# A Helical Minibinder Against a Frankia DUF222 Protein

A lone tryptophan marks one end of the binding site on this target, a DUF222 domain-containing protein from Frankia. Beyond it runs a nonpolar strip of proline, leucine, alanine and methionine, bordered by charged side chains.

Target sequence: MATEGDRTEALRASLVPAYKRGIPHAADLASNGEVRPLLDLLVPADGRASEHQRARTAHRMIVTAVDALTSPRADAAAIMLGLVSAPPGRDRGITARKEAAAQQHGISADWFTRSELEPMTLALAMELDQQLRRTEGRTVTDPYRYRDPSTLPPPPPATSFRPRPAAMPPPPPAVPIPPRRRPPAEQS

Starting binder, 90 residues: SEEGDSPEERERRRRRLLLFARQYYRSLLRKLAKRGQATPELRRKLRREYEAYVAAQDAGAGPTMERFDAWWRRLMRLVKESDDRARRAR

In silico complex, binder last:
Amino acid sequence: MATEGDRTEALRASLVPAYKRGIPHAADLASNGEVRPLLDLLVPADGRASEHQRARTAHRMIVTAVDALTSPRADAAAIMLGLVSAPPGRDRGITARKEAAAQQHGISADWFTRSELEPMTLALAMELDQQLRRTEGRTVTDPYRYRDPSTLPPPPPATSFRPRPAAMPPPPPAVPIPPRRRPPAEQS
Amino acid sequence: SEEGDSPEERERRRRRLLLFARQYYRSLLRKLAKRGQATPELRRKLRREYEAYVAAQDAGAGPTMERFDAWWRRLMRLVKESDDRARRAR
């Protein structure tokens, strides 16, 4: 049974290995086994989406979470995750990225690692968890998921076993669709 | 971001941060004890800050992540001050 903190902690722990090499591209989520748990938490395999599509979705979620942080934290997180472009031929290792991230806060790399890195990682995990919850809420209230009349049980307007006096039922339910959001991600 | 959160979302975030605060506080105490740095004075200061953080969250308004960040920075400052004092005493 998941408590309110269990998924957030799993996300936080799964983000830490991503700092080692960064995830500059979506493909890194698919190819780096150390970050596979992060991919699986964000976009669980369901047999429909390819691994590449799952990685693209998860990467977009991570970029969105970073952008939801405030500066200087957002800039430091982007640096730590390798989301900032580096000059050609100059790969930033984790030590250099810690120095650059610390510079966003105006502190030493050692102090950044001790005082800012863990709260930053927690903030990212909380943003990702919130994105997952918003998607989960949309999925739960999505009438398409419950009401596919061609493969599933009863949509109210045009149930196949209760003919109406009117013509074929054309429209989906009048109930407002939740605001447009990113497509739902699977939850664990 | 905490902007636009419903009251339910704010409450959920607050509860999660309290769980993490307890976890981080306990972990910090273990690390300090392992290093021989958990003096009675430092333990009392850290406990006072942790209890103040918990009490403030029950009454809190505004961004909860910012309060967590400020609290953690205060803990780290207390640890640094304690370490600096120990170095001066040798």
């Amino acid at each position: 049974m998941a408590t309110e903190g269990d998924r957030t902690e799993a996300l936080r722990a799964s983000l830490v290995p991503a700092y080692k090499r960064g995830i500059p591209h979506a493909a890194d989520l698919a190819s780096n086994g150390e970050v596979r748990p992060l991919l699986d938490l964000l976009v669980p395999a369901d047999g429909r989406a390819s691994e590449h599509q799952r990685a693209r979705t998860a990467h977009r979620m991570i970029v969105t979470a970073v952008d939801a942080l405030t500066s200087p934290r957002a800039d430091a997180a982007a640096i730590m995750l390798g989301l900032v472009s580096a000059p050609p031929g100059r790969d930033r290792g984790i030590t250099a990225r810690k120095e650059a991230a610390a510079q966003q806060h105006g502190i030493s790399a050692d102090w950044f690692t001790r005082s800012e890195l863990e709260p930053m990682t927690l903030a990212l995990a909380m943003e990702l968890d919130q994105q997952l919850r918003r998607t989960e809420g949309r999925t739960v209230t999505d009438p398409y998921r419950y009401r596919d009349p061609s493969t599933l049980p009863p949509p109210p307007p045009a149930t196949s076993f209760r003919p109406r006096p009117a013509a074929m039922p054309p429209p989906p339910p009048a109930v407002p669709i939740p605001p447009r959001r990113r497509p739902p991600a699977e939850q664990s | 971001s905490e902007e636009g959160d419903s009251p339910e979302e704010r409450e959920r975030r607050r509860r999660r941060l309290l769980l993490f605060a307890r976890q981080y506080y306990r972990s910090l105490l273990r690390k300090l004890a392992k290093r021989g740095q958990a003096t009675p004075e430092l333990r009392r200061k850290l406990r006072r800050e942790y209890e103040a953080y918990v009490a403030a969250q029950d009454a809190g308004a505004g961004p909860t992540m910012e309060r967590f960040d400020a609290w953690w920075r205060r803990l780290m400052r207390l640890v640094k001050e304690s370490d600096d004092r120990a170095r001066r005493a040798r």

The binder meets this surface mainly through helices 1 and 3. Every complex here is modeled, and every outcome is predicted from those models rather than measured. Each trial mutates the running best, initially the starting design, and its mutations carry forward only if the prediction improves.

## The inner faces of helices 1 and 3

Trial 1 changes binder arginine 16 to tyrosine and methionine 76 to valine, and predicted affinity falls sharply. Arg16 had formed a salt bridge with target Asp129 and a hydrogen bond to the target backbone at Glu4, while Met76 lay against target Trp111 and Ser115. The variant cannot be placed reliably, and neither mutation can be blamed alone.

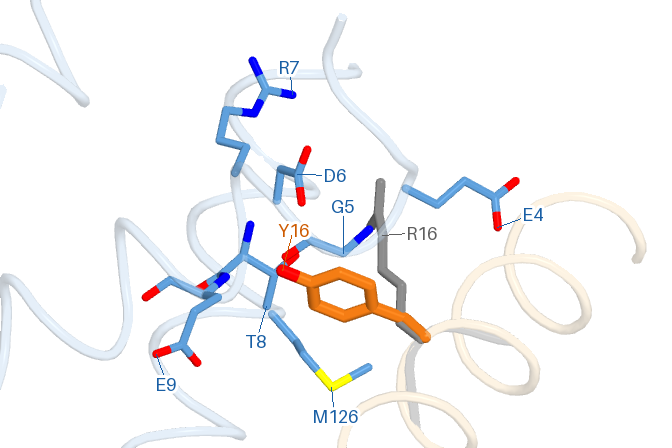
Arginine 16 to tyrosine is overlaid on the earlier pose, with the old side chain gray, the new one orange, and target residues including Glu4 and Met126 blue. Dashes in these pictures mark polar contacts in a single prediction; the description keeps to bonds found in a majority of the models.

Trial 2, phenylalanine 20 to proline, is computed to be strongly unfavorable. The binder's ring had rested against target Thr8, Glu9 and Leu122, and without it the model finds no dependable arrangement. Proline probably costs both that packing and some helical regularity, since it cannot donate a backbone hydrogen bond.

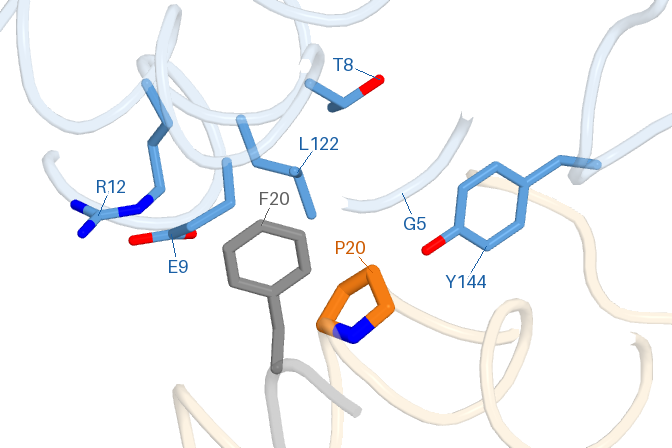
Phenylalanine 20 to proline appears beside target Thr8, Glu9 and Leu122.

In trial 3, phenylalanine 68 to methionine makes the design less likely to bind, by the model. Binder Phe68 had touched target Leu122, whereas the flexible methionine keeps no consistent contact. The binder shifts, losing the hydrogen bond from its Arg16 to target Glu4 and the salt bridge from its Arg73 to target Glu116. The rigid ring may help set its orientation.

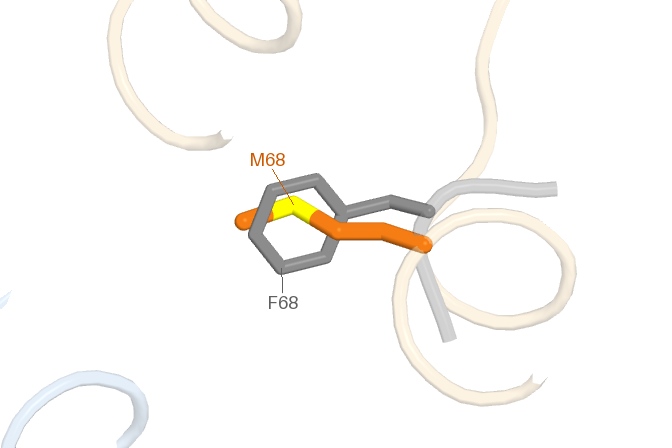
Phenylalanine 68 to methionine is shown with the old binder overlaid on the new pose.

Trial 4 combines aspartate 69 to tryptophan with tryptophan 72 to leucine, and predicted affinity drops steeply. Binder Asp69 had paired with target Arg73, and binder Trp72 had covered target Pro119. No trustworthy complex emerges. Losing the charge pair, the ring against proline, or both could be responsible.

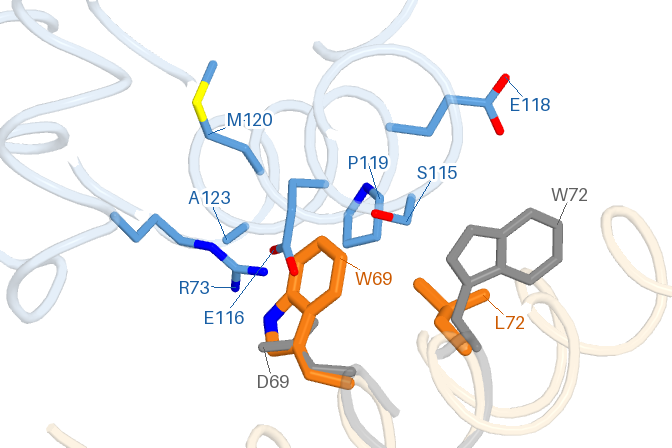
Aspartate 69 to tryptophan and tryptophan 72 to leucine are overlaid on the earlier pose near target Arg73 and Pro119.

## The polar border

Trial 5 takes glutamine 23 to tryptophan, leaving the design far less likely to bind, by the model. Binder Gln23 had only grazed target Glu9, yet the variant has no reliable placement. So faint a contact does not explain the loss, though the large ring may simply not fit.

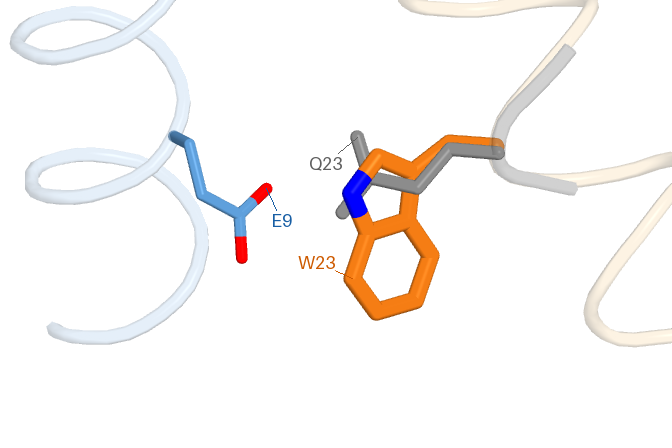
Glutamine 23 to tryptophan is overlaid on the earlier pose beside target Glu9.

Trial 6 pairs arginine 15 to tyrosine with arginine 16 to histidine, and predicted affinity falls. These binder arginines had formed salt bridges with target Glu4 and Asp129, respectively. In the shifted complex, the tyrosine leans on target Leu152, and the histidine only brushes its target neighbors. The new contacts apparently fail to repay the lost charge pairing.

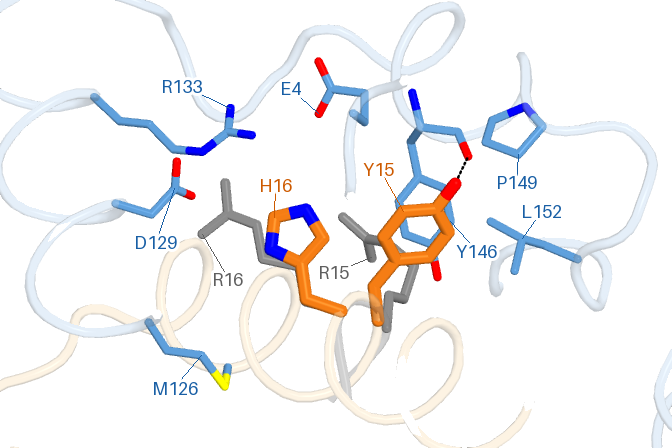
Arginine 15 to tyrosine and arginine 16 to histidine appear in the new pose with target Glu4, Asp129 and Leu152.

Trial 7, arginine 73 to asparagine, is computed to be highly unfavorable. Binder Arg73 had sat near the like charge of the target's own Arg73, but also formed a salt bridge with target Glu116. With short, neutral asparagine, the model cannot settle on a complex, suggesting that the attraction outweighs the repulsion.

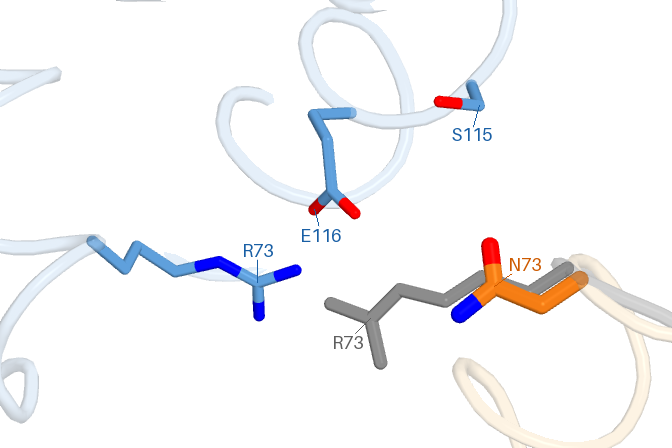
Binder arginine 73 to asparagine is overlaid on the earlier pose near target Arg73 and Glu116.

## Around the target's Leu122 and amino terminus

In trial 8, phenylalanine 20 to lysine and methionine 65 to leucine together lower predicted affinity. Binder Phe20 had spanned target Thr8, Glu9 and Leu122, and binder Met65 had touched target Ala123. The variant's placement is uncertain. A charge may sit poorly where the ring was, but leucine's share is unknown.

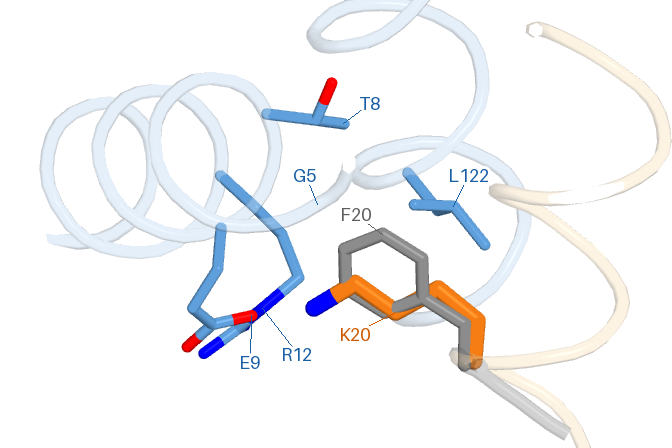
Phenylalanine 20 to lysine is overlaid on the earlier pose among target Thr8, Glu9 and Leu122.

Trial 9 makes arginine 13 to alanine and phenylalanine 20 to asparagine mutations, and the design is much less likely to bind, by the model. Binder Arg13 had lain along target Met126 and hydrogen-bonded to target Gln130. Alanine lacks that reach, and asparagine lacks the ring's broad nonpolar face. Either could explain why no convincing complex forms.

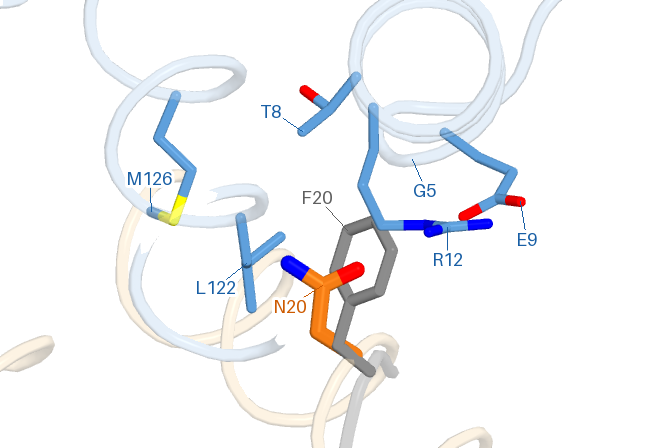
Phenylalanine 20 to asparagine is overlaid on the earlier pose near target Thr8, Glu9 and Leu122.

Trial 10 changes leucine 19 to arginine, and predicted affinity rises. Binder Leu19 had no lasting target contact, whereas arginine just reaches target Gly5 and Asp6. The binder shifts, bringing its Arg12 against target Glu4 while its Asp5 and Arg16 lose their hydrogen bonds to target Gln130 and Glu4. A long, positive side chain plausibly suits this acidic stretch. The variant becomes the running best.

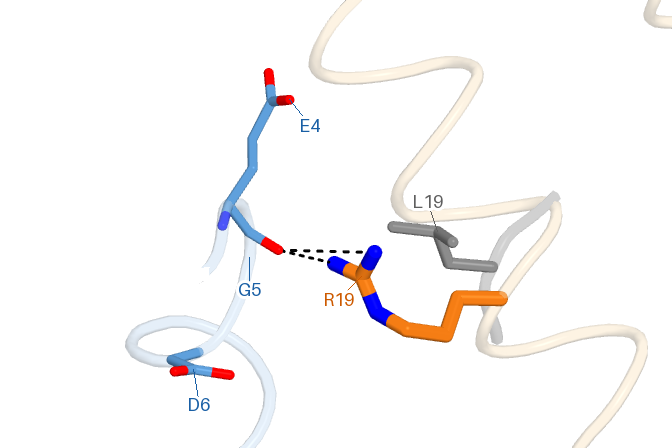
Leucine 19 to arginine appears beside target Glu4, Gly5 and Asp6.

With methionine 65 to glutamate in trial 11, predicted affinity falls a long way. In the running best, binder Met65 nestles against target Leu122 and Ala123; the variant cannot be positioned with confidence. Those nonpolar side chains probably offer a carboxylate nothing in exchange for the water it must shed.

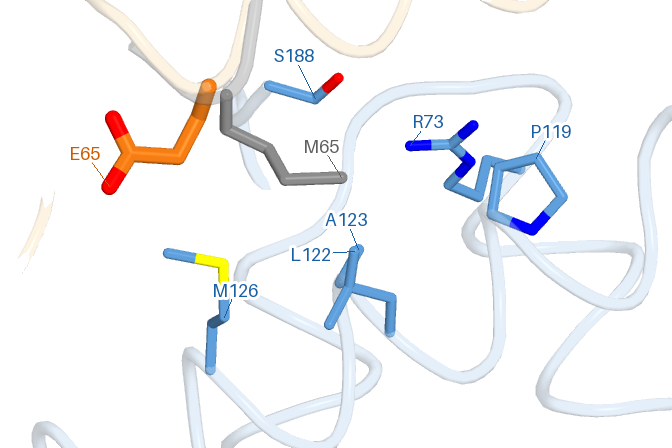
Methionine 65 to glutamate is overlaid on the earlier pose near target Leu122 and Ala123.

Trial 12, aspartate 5 to lysine plus phenylalanine 20 to valine, is computed to be very unfavorable. Binder Asp5, in a loop, had only skimmed target Gln130, while Phe20 still lay against target Thr8, Glu9 and Leu122. The modeled complex becomes unreliable. Losing the ring seems the likelier cause, although this trial does not separate the mutations.

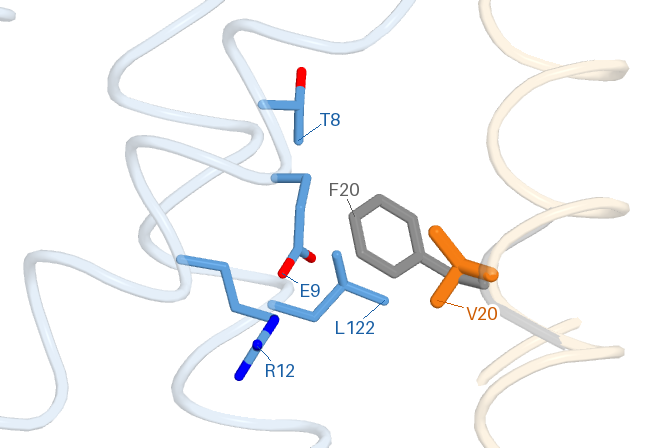
Phenylalanine 20 to valine is overlaid on the earlier pose beside target Thr8, Glu9 and Leu122.

In trial 13, tyrosine 24 to phenylalanine makes the design far more likely to bind, by the model. Binder Tyr24 had pressed against target Glu118, Pro119 and Leu122 and hydrogen-bonded to the Glu118 backbone. Phenylalanine keeps the packing and gives up the bond. Burying the hydroxyl may have cost more than its hydrogen bond returned. The running best now carries Arg19 and Phe24.

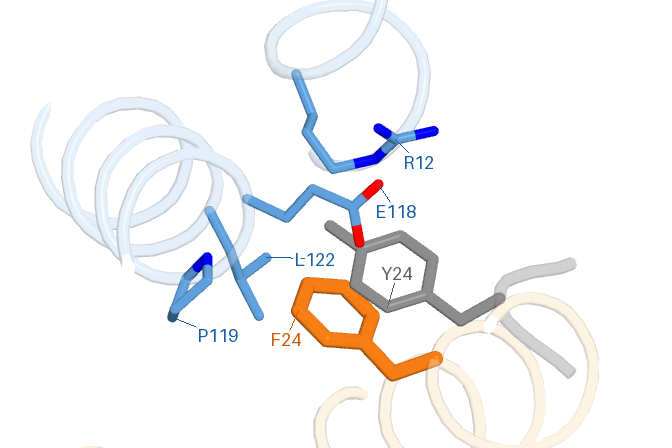
Tyrosine 24 to phenylalanine is shown with target Glu118, Pro119 and Leu122.

## The two ends of the site

Trial 14 joins tryptophan 72 to isoleucine with methionine 76 to phenylalanine, and predicted affinity falls heavily. Binder Ile72 still touches target Pro119 but loses tryptophan's hydrogen bond to the target backbone at Ser115. Binder Phe76 keeps methionine's contacts with target Trp111, Arg114 and Ser115. The binder moves, however, drawing its Phe20 off target Thr8 and Glu9 and its Phe24 off target Leu122. Reshaping helix 3 thus appears to disturb the seating of helix 1.

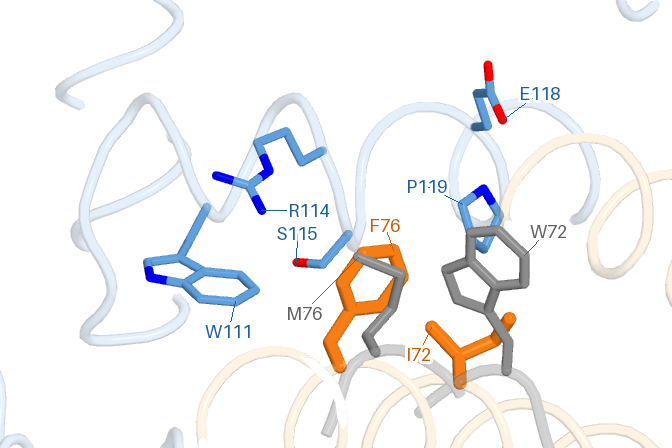
Tryptophan 72 to isoleucine and methionine 76 to phenylalanine appear with target Trp111, Ser115 and Pro119.

Trial 15, aspartate 83 to glutamate, leaves predicted affinity essentially unchanged. Binder Asp83 had no stable partner on the target, while the longer glutamate forms a salt bridge with target Arg114. Binder Arg35 and Gln37 lose their contacts with that same arginine, so the changes may cancel. The running best stays as it is.

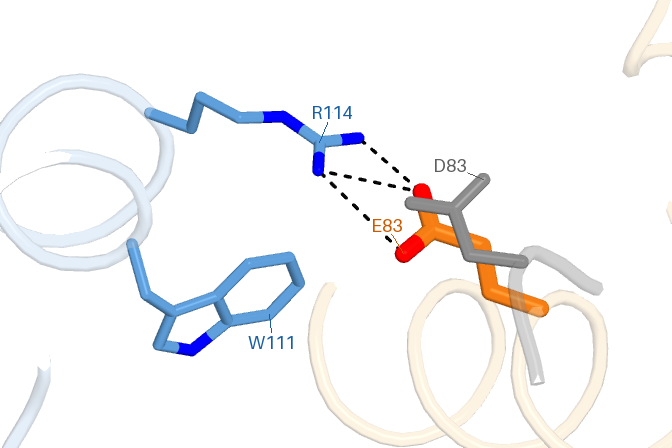
Aspartate 83 to glutamate is shown near target Trp111 and Arg114.

Trial 16 combines arginine 16 to valine with aspartate 83 to glutamate and is computed to be favorable. Binder Arg16 had touched target Thr8 and paired with target Asp129; valine instead fits against target Glu4, Gly5 and Met126. Binder Arg15 gains a salt bridge with target Glu4, and binder Arg19 hydrogen-bonds to that residue's backbone. Binder Glu83 again pairs with target Arg114. Since glutamate alone made no clear difference, valine seems to supply the gain, at least alongside it, perhaps by making room for the neighboring arginines. Both mutations are kept.

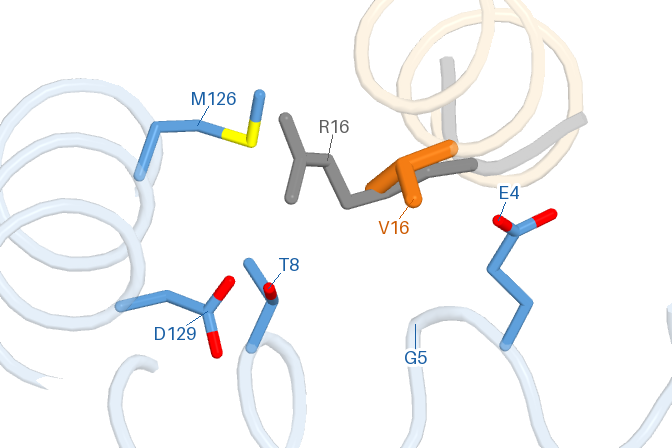
Arginine 16 to valine appears among target Glu4, Gly5, Met126 and Asp129.

## The whole interface

The best design overall comes from trial 16 and carries Val16, Arg19, Phe24 and Glu83. Its modeled interface is confident, and its predicted affinity is far above that of the start.

Final binder: SEEGDSPEERERRRRVLLRFARQFYRSLLRKLAKRGQATPELRRKLRREYEAYVAAQDAGAGPTMERFDAWWRRLMRLVKESEDRARRAR

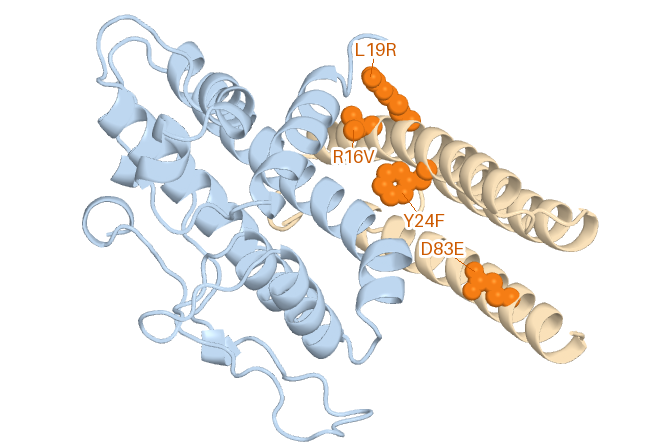
The final complex shows the target in pale blue and the binder in pale orange, with side chains that differ from the start as orange spheres.

The predictions favor a nonpolar, largely aromatic center. Binder Phe20, Phe24 and Phe68 gather around target Leu122, while binder Trp72 covers target Pro119 and hydrogen-bonds to the nearby backbone. Binder Met65 and Met76 extend the packing to target Ala123 and Trp111.

At the border, they favor complementary charge: binder Arg15 and Arg19 facing target Glu4 and Asp6, binder Asp69 facing target Arg73, and binder Arg73 facing target Glu116. Compact valine suits binder position 16 when paired with glutamate at 83, whose salt bridge brings no clear gain alone.

By the model, a binder should avoid losing the rings at 20 and 68, a hydroxyl on the ring at 24, tryptophan at 23, a negative charge at 65, and a short, neutral side chain at 73. Replacing its Trp72 also looks risky, though that evidence comes only from paired mutations.